Engineer: The target is an SCP2 domain-containing protein from Sutcliffiella.

Target sequence: MSVKQAFEDLQKKMNENPEGIQRLSSVYQFDLTDDVTYQIVFKEGQVFILEDVEREADCTLQLSSGDVLKFIDGKLNTTMAFMTGKLKVKGDITLALKLQSAIEKYR

Starting minibinder sequence: MFSKKELRERAYAVARRIAENQGLKATKELIEEWADIIEEIFEGYDEEEFYENFPEALEKAIKKIKEKKKKKNQ

The two are predicted to dock like this:
Amino acid sequence: MSVKQAFEDLQKKMNENPEGIQRLSSVYQFDLTDDVTYQIVFKEGQVFILEDVEREADCTLQLSSGDVLKFIDGKLNTTMAFMTGKLKVKGDITLALKLQSAIEKYR
Amino acid sequence: MFSKKELRERAYAVARRIAENQGLKATKELIEEWADIIEEIFEGYDEEEFYENFPEALEKAIKKIKEKKKKKNQ
Repeated sequence: MSVKQAFEDLQKKMNENPEGIQRLSSVYQFDLTDDVTYQIVFKEGQVFILEDVEREADCTLQLSSGDVLKFIDGKLNTTMAFMTGKLKVKGDITLALKLQSAIEKYR
Repeated sequence: MFSKKELRERAYAVARRIAENQGLKATKELIEEWADIIEEIFEGYDEEEFYENFPEALEKAIKKIKEKKKKKNQ
């Protein structure tokens, strides 16, 4: 499964049942160490996927494509990834934590 | 429960990641100050509690760090 497909699957789940993303209103940027950049926009209970840097990001997560697949699937040990530097966060760390929490609701 | 040494080492690791996120140099003084805040928040945790509660505890740590910086600037 590609990163694009994983984001699209997550988008479908969230847009079909936006209860878990109602409080998100931010632009997340995913800078993948071995793939292209994605931006995921949360607005008004909807999720939009951008395959380029089109918006100013509120939170940027830097990690590998393999780790982002685990993150989307709710299987990444984000605590260890953060503490060891495998997951780097630019911008508001609390937004990254809110995203992790939201994704766990759609596992 | 973590030993005092284990808890302090994890508090240092977290403090360094927050400083990196904020674009600040991780001086000894800064890391010691922030580790004090972080250690207090994680006091009494075992390994399972550390991982389960890390997001909420990290949020609290960042909030306290920001509050301390605001008071210093007044």

Analyst: Every structure and outcome here is predicted; none comes from measurement.

Engineer: The first design makes R17Q and F50I in the binder. R17, on helix 1, rests against target F82, M83 and G85, and F50, on helix 3, against target T79 and M83. Do you estimate that these substitutions strengthen, weaken or preserve binding?

Analyst: They weaken it greatly, by this estimate. No reliable pose emerges, so lost packing around target M83 is only a possible cause. The starting design remains our baseline.

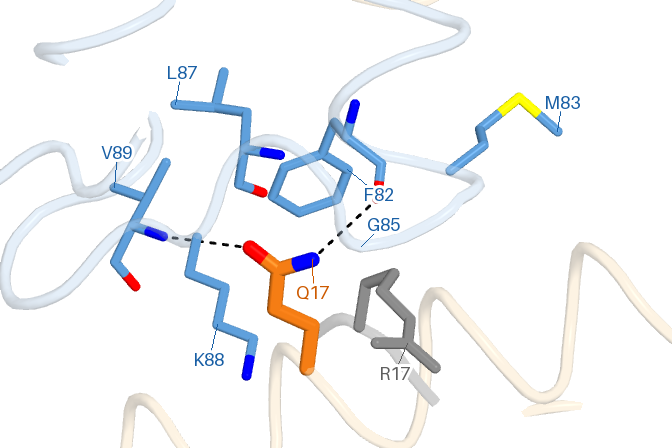
R17Q near target F82, M83 and G85, with the old side chain gray, the new one orange and target residues blue. The close-ups each come from a single predicted structure, whose polar contacts are dashed; some don't hold up in repeat predictions, and the text doesn't count them.

Engineer: Would R17Y with F50Y, at those same contact points, bind better or worse than the baseline?

Analyst: Far worse, as predicted, with no dependable placement. Tyrosine keeps a ring at 50, but its hydroxyl, or a rigid ring replacing flexible arginine at 17, may fit poorly.

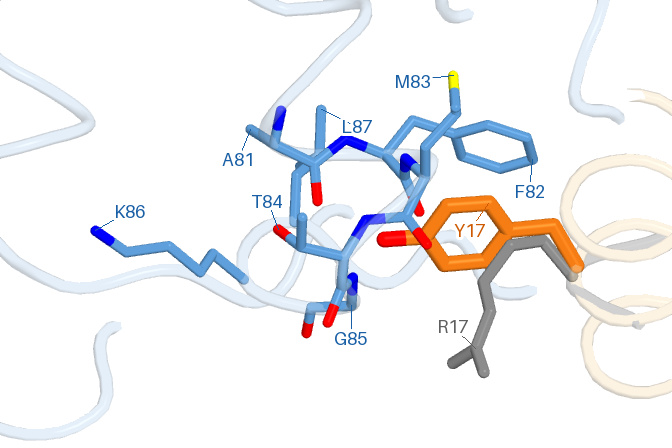
R17Y, overlaid on the earlier design's pose, near target F82, M83 and G85.

Engineer: Binder I62, on helix 3, touches target I93. How's binding affected by I62M together with R17K?

Analyst: Negatively, in the model. K17 still packs against target F82 and M83 and hydrogen-bonds to the F82 backbone, but M62 finds no steady partner. Binder F50 also loses target M83, and binder L58 loses target F82. Keeping the positive charge apparently cannot offset the thinner packing.

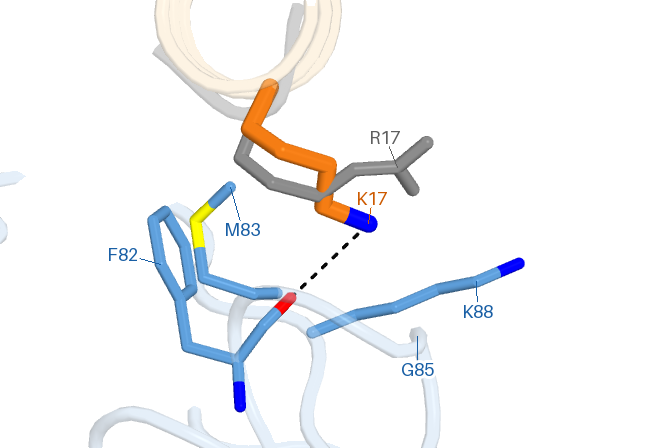
R17K beside target F82, M83, G85 and K88.

Engineer: Binder V14 grazes target M83, which binder F50 also contacts. How does binding shift, if at all, with V14H and F50K?

Analyst: The prediction shifts steeply downward, and the pose is uncertain. A polar ring and a charge probably make poor neighbors for a greasy methionine.

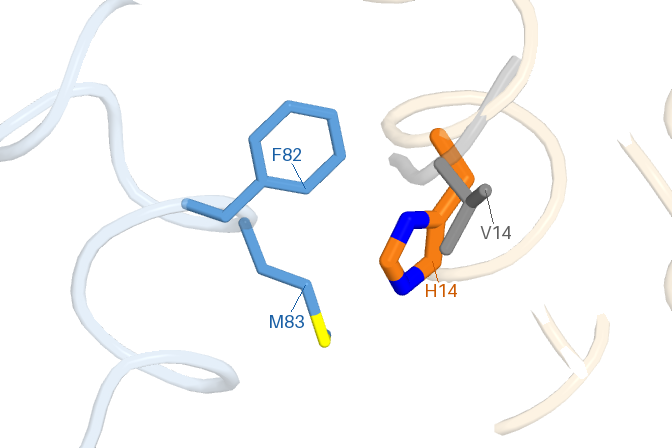
V14H, overlaid on the earlier design's pose, near target F82 and M83.

Engineer: R17M and F50Y again replace two residues lying against target M83. Is binding strengthened, weakened or preserved?

Analyst: Much weakened, by this estimate, without a trustworthy pose. Methionine is long and flexible but lacks arginine's polar tip. That may matter, though F50Y could equally be responsible.

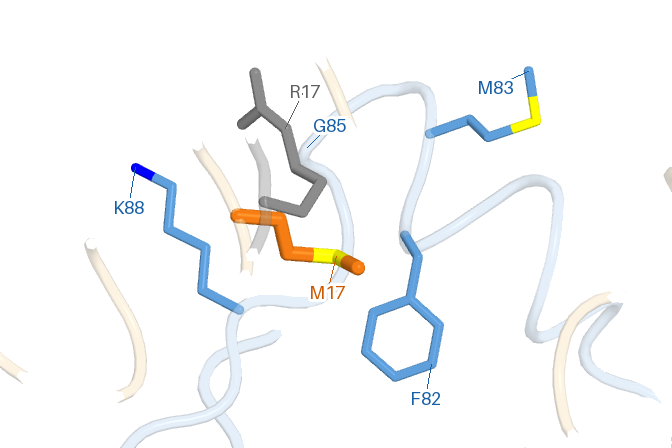
R17M beside target F82, M83, G85 and K88.

Engineer: Binder E9 has no steady target contact, while I62 meets target I93. Would E9I with I62L bind better or worse?

Analyst: Better, by prediction, so both enter the baseline. I9 makes no lasting contact, and L62 still meets target I93. Leucine may fit there more comfortably, or I9 may affect the binder's own helix; the contacts don't settle it.

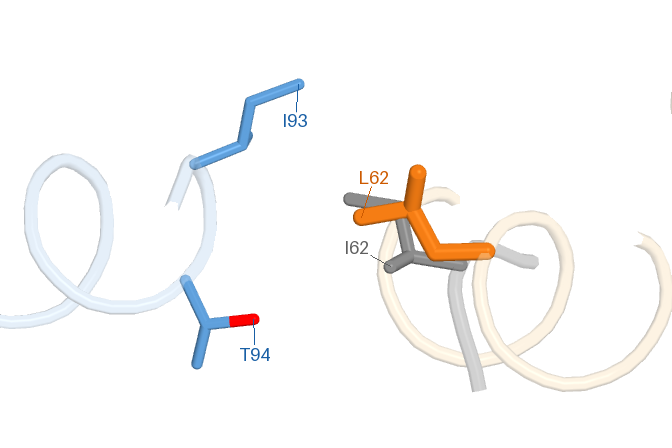
I62L beside target I93 and T94.

Engineer: Binder N21 hydrogen-bonds to the target backbone at V89 and G91 and touches I93. Binder F54 lies against target T79 and F82. How's binding affected by N21E and F54L?

Analyst: Very negatively, in the model, which cannot place the binder reliably. Glutamate cannot donate hydrogen bonds as asparagine does, and leucine covers less surface than phenylalanine. Either could hurt.

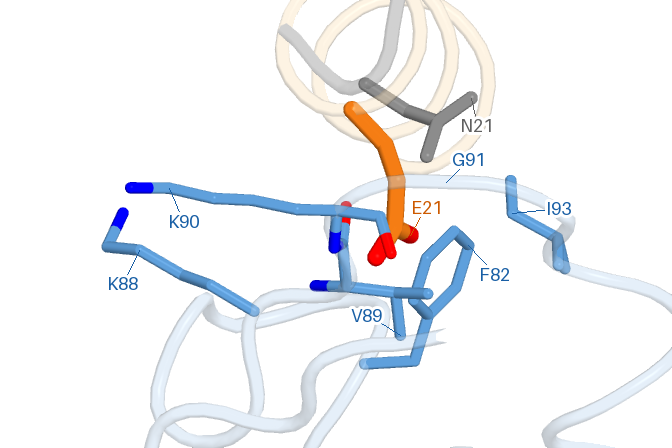
N21E, overlaid on the earlier design's pose, near target V89, G91 and I93.

Engineer: Binder V14 now packs against target M83, F54 against target T79 and F82, and E59 against target T94. How does binding shift with V14T, F54L and E59G?

Analyst: Sharply downward, as computed, with no convincing pose. The first two substitutions reduce nonpolar surface, and glycine may destabilize helix 3.

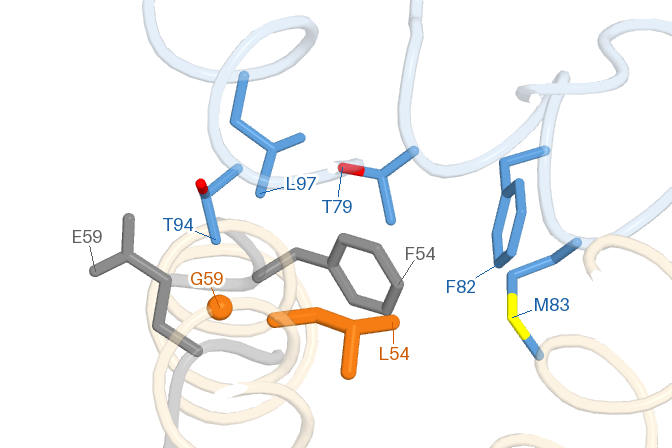
F54L and E59G with target T79, F82, M83, T94 and L97.

Engineer: Binder F50 contacts target T79 and M83, and E59 contacts target T94. Do F50Y and E59D strengthen, weaken or preserve binding?

Analyst: They weaken it greatly, by this estimate. Y50 only brushes target M83, and D59 meets target L97. Binder R17 gains backbone hydrogen bonds to target F82 and L87 but leaves G85. Binder E20 loses its salt bridge to target K88, and binder N21 its bond to target G91. The added hydroxyl may unseat the interface, consistent with the earlier F50Y designs, though none tests it alone.

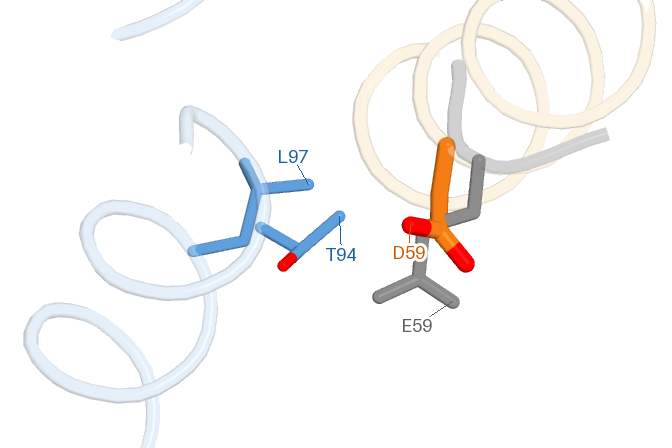
E59D beside target T94 and L97.

Engineer: Binder R10 skims target M83, while R17 covers target F82, M83 and G85. Would R10E with R17M bind better or worse?

Analyst: Far worse, by prediction, and the placement is unclear. F50 is intact this time, which suggests R17 matters, although reversing the charge at 10 could also contribute.

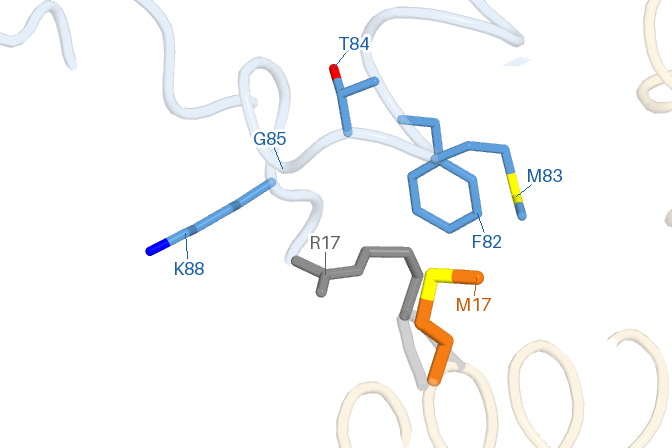
R17M near target F82, M83, T84 and G85.

Engineer: Binder N21 bonds to the backbone of target V89 and G91; binder D46 and K69 have no stable target contacts. How's binding affected by N21S, D46S and K69E?

Analyst: Positively, in the model, and all three join the baseline. S21 makes a backbone-to-backbone hydrogen bond with target G91 and touches I93, while S46 and E69 stay off the interface. Binder R17 gains bonds to the backbone of target F82 and T84, and binder I18 reaches target I93. Some contacts go, including binder E20's salt bridge and binder E59's packing against target T94. The smaller serine may let helix 1 settle differently, but it cannot take sole credit.

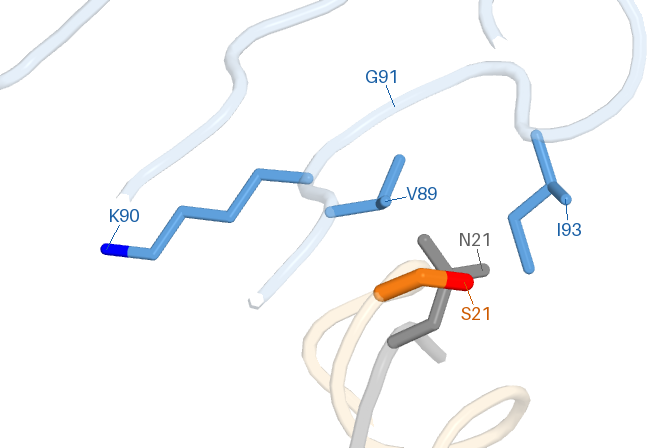
N21S beside target V89, K90, G91 and I93.

Engineer: Binder I18 touches target I93, F54 rests on target T79 and F82, and E59 now just grazes target T94 and L97. How does binding shift with I18L, F54L and E59F?

Analyst: Far downward, as computed. L18 keeps target I93 and F59 meets target T94, but L54 trades target F82 for M83. Binder S21 loses target I93 and binder L58 loses target L97, although binder Q22 gains a bond to target G91. Every F54L design so far fares badly, suggesting that an aromatic ring against target F82 is valuable.

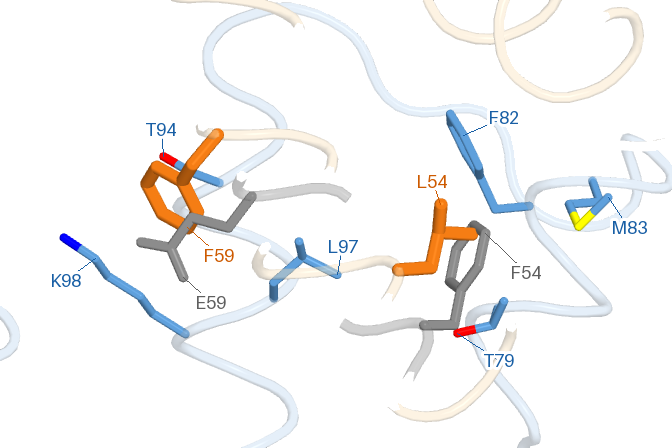
F54L and E59F with target T79, F82, M83, T94 and L97.

Engineer: Binder S21 sits against target G91 and I93, and F50 against target T79 and M83. Do S21E and F50P strengthen, weaken or preserve binding?

Analyst: They weaken it severely, by this estimate, leaving no credible pose. Glutamate may crowd the target backbone, while proline removes the aromatic ring and could distort helix 3.

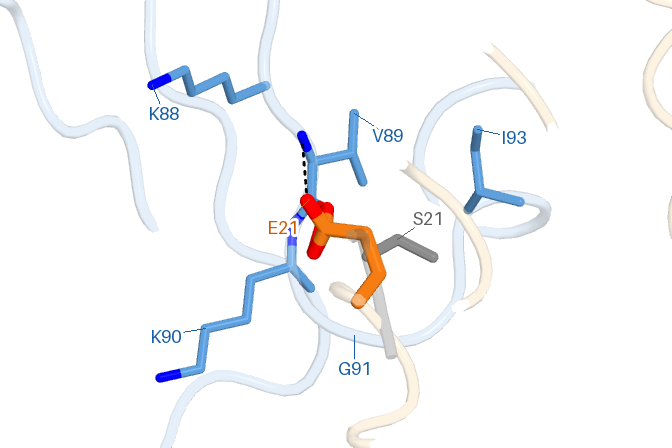
S21E near target V89, K90, G91 and I93.

Engineer: Binder Y51 lies against target T79 and M80. Would Y51L, with S21L at the contact with target G91, bind better or worse?

Analyst: Much worse, by prediction, with the pose unresolved. Leucine may be too bulky at 21 or may cover too little at 51.

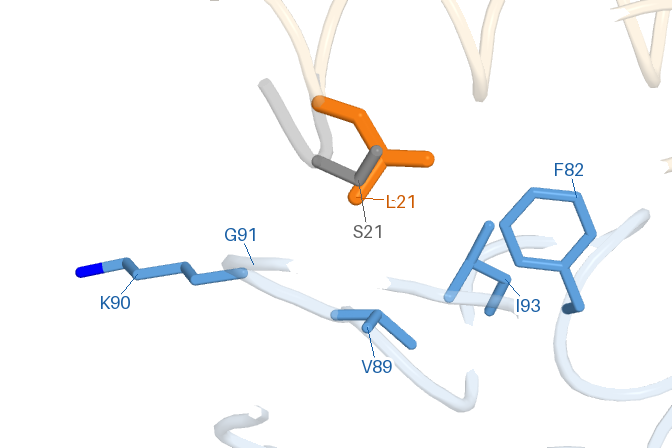
S21L near target F82, V89, G91 and I93.

Engineer: How's binding affected by Y51M, at that same contact with target T79 and M80, plus E59F, where glutamate skims target T94 and L97?

Analyst: It isn't, really, in the model, so the baseline stays. M51 keeps both partners, and F59 packs against target T94. Position 51 apparently can do without a ring. E59F also looks a less likely cause of the earlier drop with I18L and F54L.

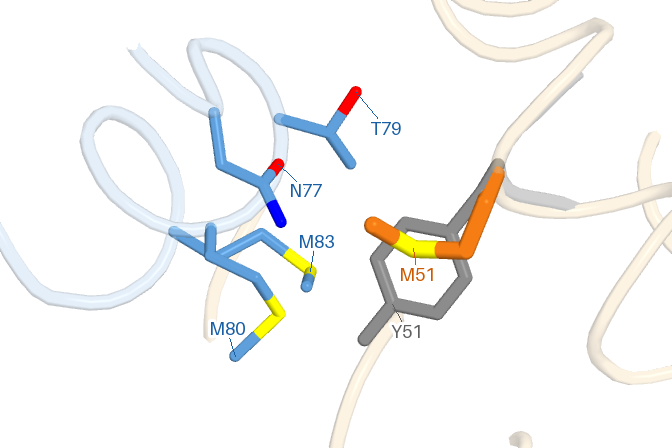
Y51M beside target N77, T79, M80 and M83.

Engineer: Binder loop residues F2 and L24 make no steady target contact. How does binding shift with F2L and L24K?

Analyst: Upward, as computed, and both join the baseline. Neither new residue engages the target. Binder R17 now lies near target K88, a pairing of like charges, so the contacts don't explain the gain.

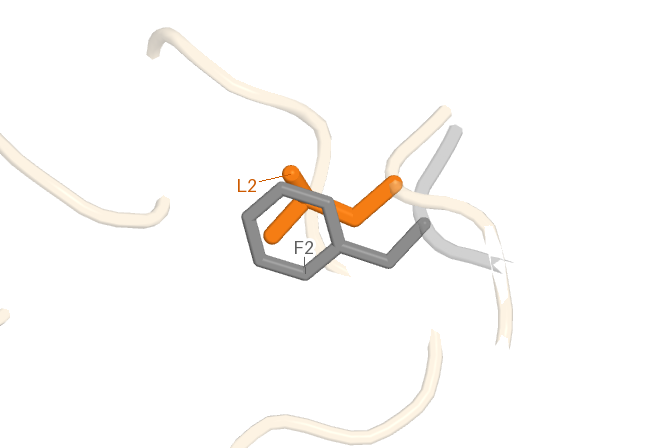
F2L, with no target residue close enough to be drawn.

Engineer: Binder R17 now hydrogen-bonds to the backbone of target F82, M83 and T84. Binder L62 touches target I93, and binder K72 has no steady partner. Do R17A, L62R and K72L strengthen, weaken or preserve binding?

Analyst: They weaken it greatly, by this estimate, with no reliable placement. Alanine cannot supply arginine's reach or side-chain hydrogen bonds, and a charge at 62 probably suits target I93 poorly.

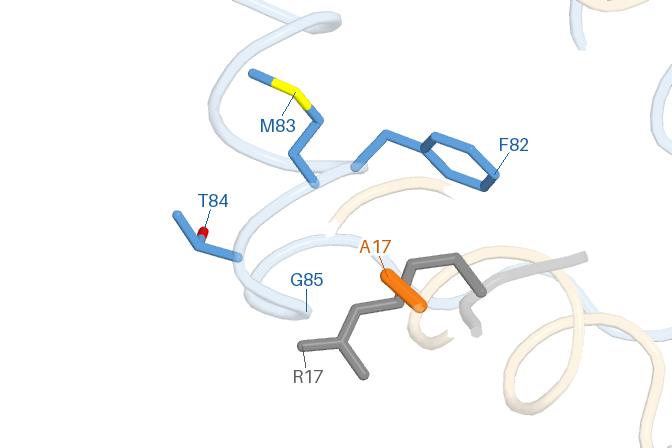
R17A, overlaid on the earlier design's pose, near target F82, M83, T84 and G85.

Engineer: Binder F54 contacts target T79 and F82, P55 brushes target L97, and L62 meets target I93. Would F54R, P55N and L62F bind better or worse?

Analyst: Far worse, by prediction, and the pose is again uncertain. Arginine would bring charge into a nonpolar patch, and phenylalanine may be too large at 62, but the three effects cannot be separated.

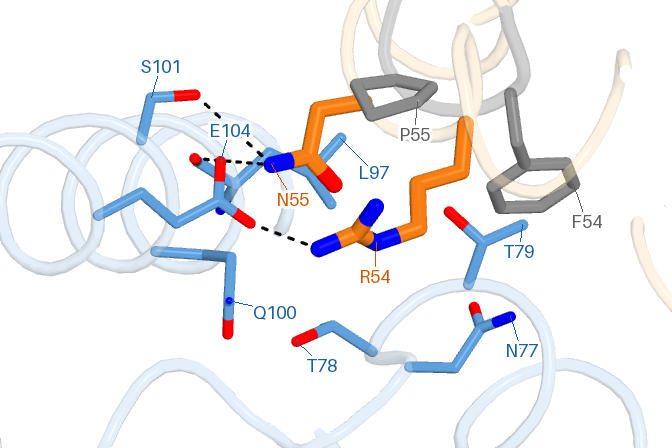
F54R and P55N near target N77, T79, L97 and Q100.

Engineer: Which design is best overall?

Analyst: The one carrying F2L, E9I, N21S, L24K, D46S, I62L and K69E. It is predicted to bind far better than the start, with a confidently modelled interface.

Its sequence: MLSKKELRIRAYAVARRIAESQGKKATKELIEEWADIIEEIFEGYSEEEFYENFPEALEKALKKIKEKEKKKNQ

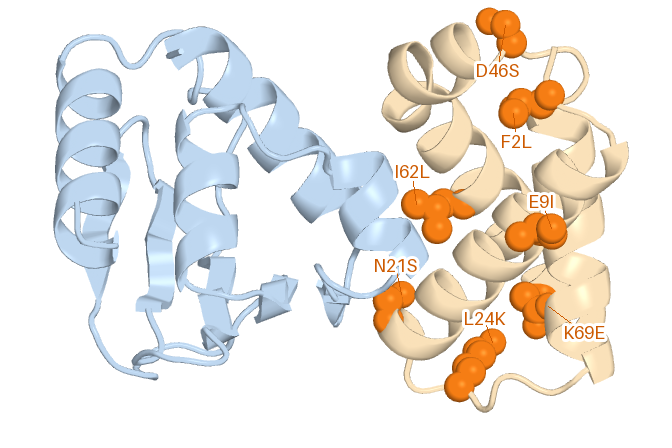
The final complex, with the target pale blue, the binder pale orange and side chains that differ from the start as orange spheres.

Engineer: What does this target want from a binder?

Analyst: The predictions favor two helices covering a mostly nonpolar target surface formed by T79, M80, F82, M83, I93 and L97. Every design changes several residues, so preferences at single positions remain inferences.

On binder helix 1, they favor arginine at 17, whose long chain can pack while its tip bonds to the target backbone from F82 to T84. Binder R10, A13 and V14 gather around target M83, and binder I18 meets target I93. Position 21 appears to suit a small polar residue such as serine beside target G91. The salt bridge to target K88 seems dispensable.

On binder helix 3, they favor phenylalanine at 50 and 54 over target T79, F82 and M83, and leucine at 58 and 62 against target L97 and I93 respectively. Position 51 accepts tyrosine or methionine.

They argue against replacing binder R17, F50 or F54, even with similar residues, against glutamate or leucine at 21, and against adding charge to the nonpolar contacts or new helix-breaking residues to helix 3.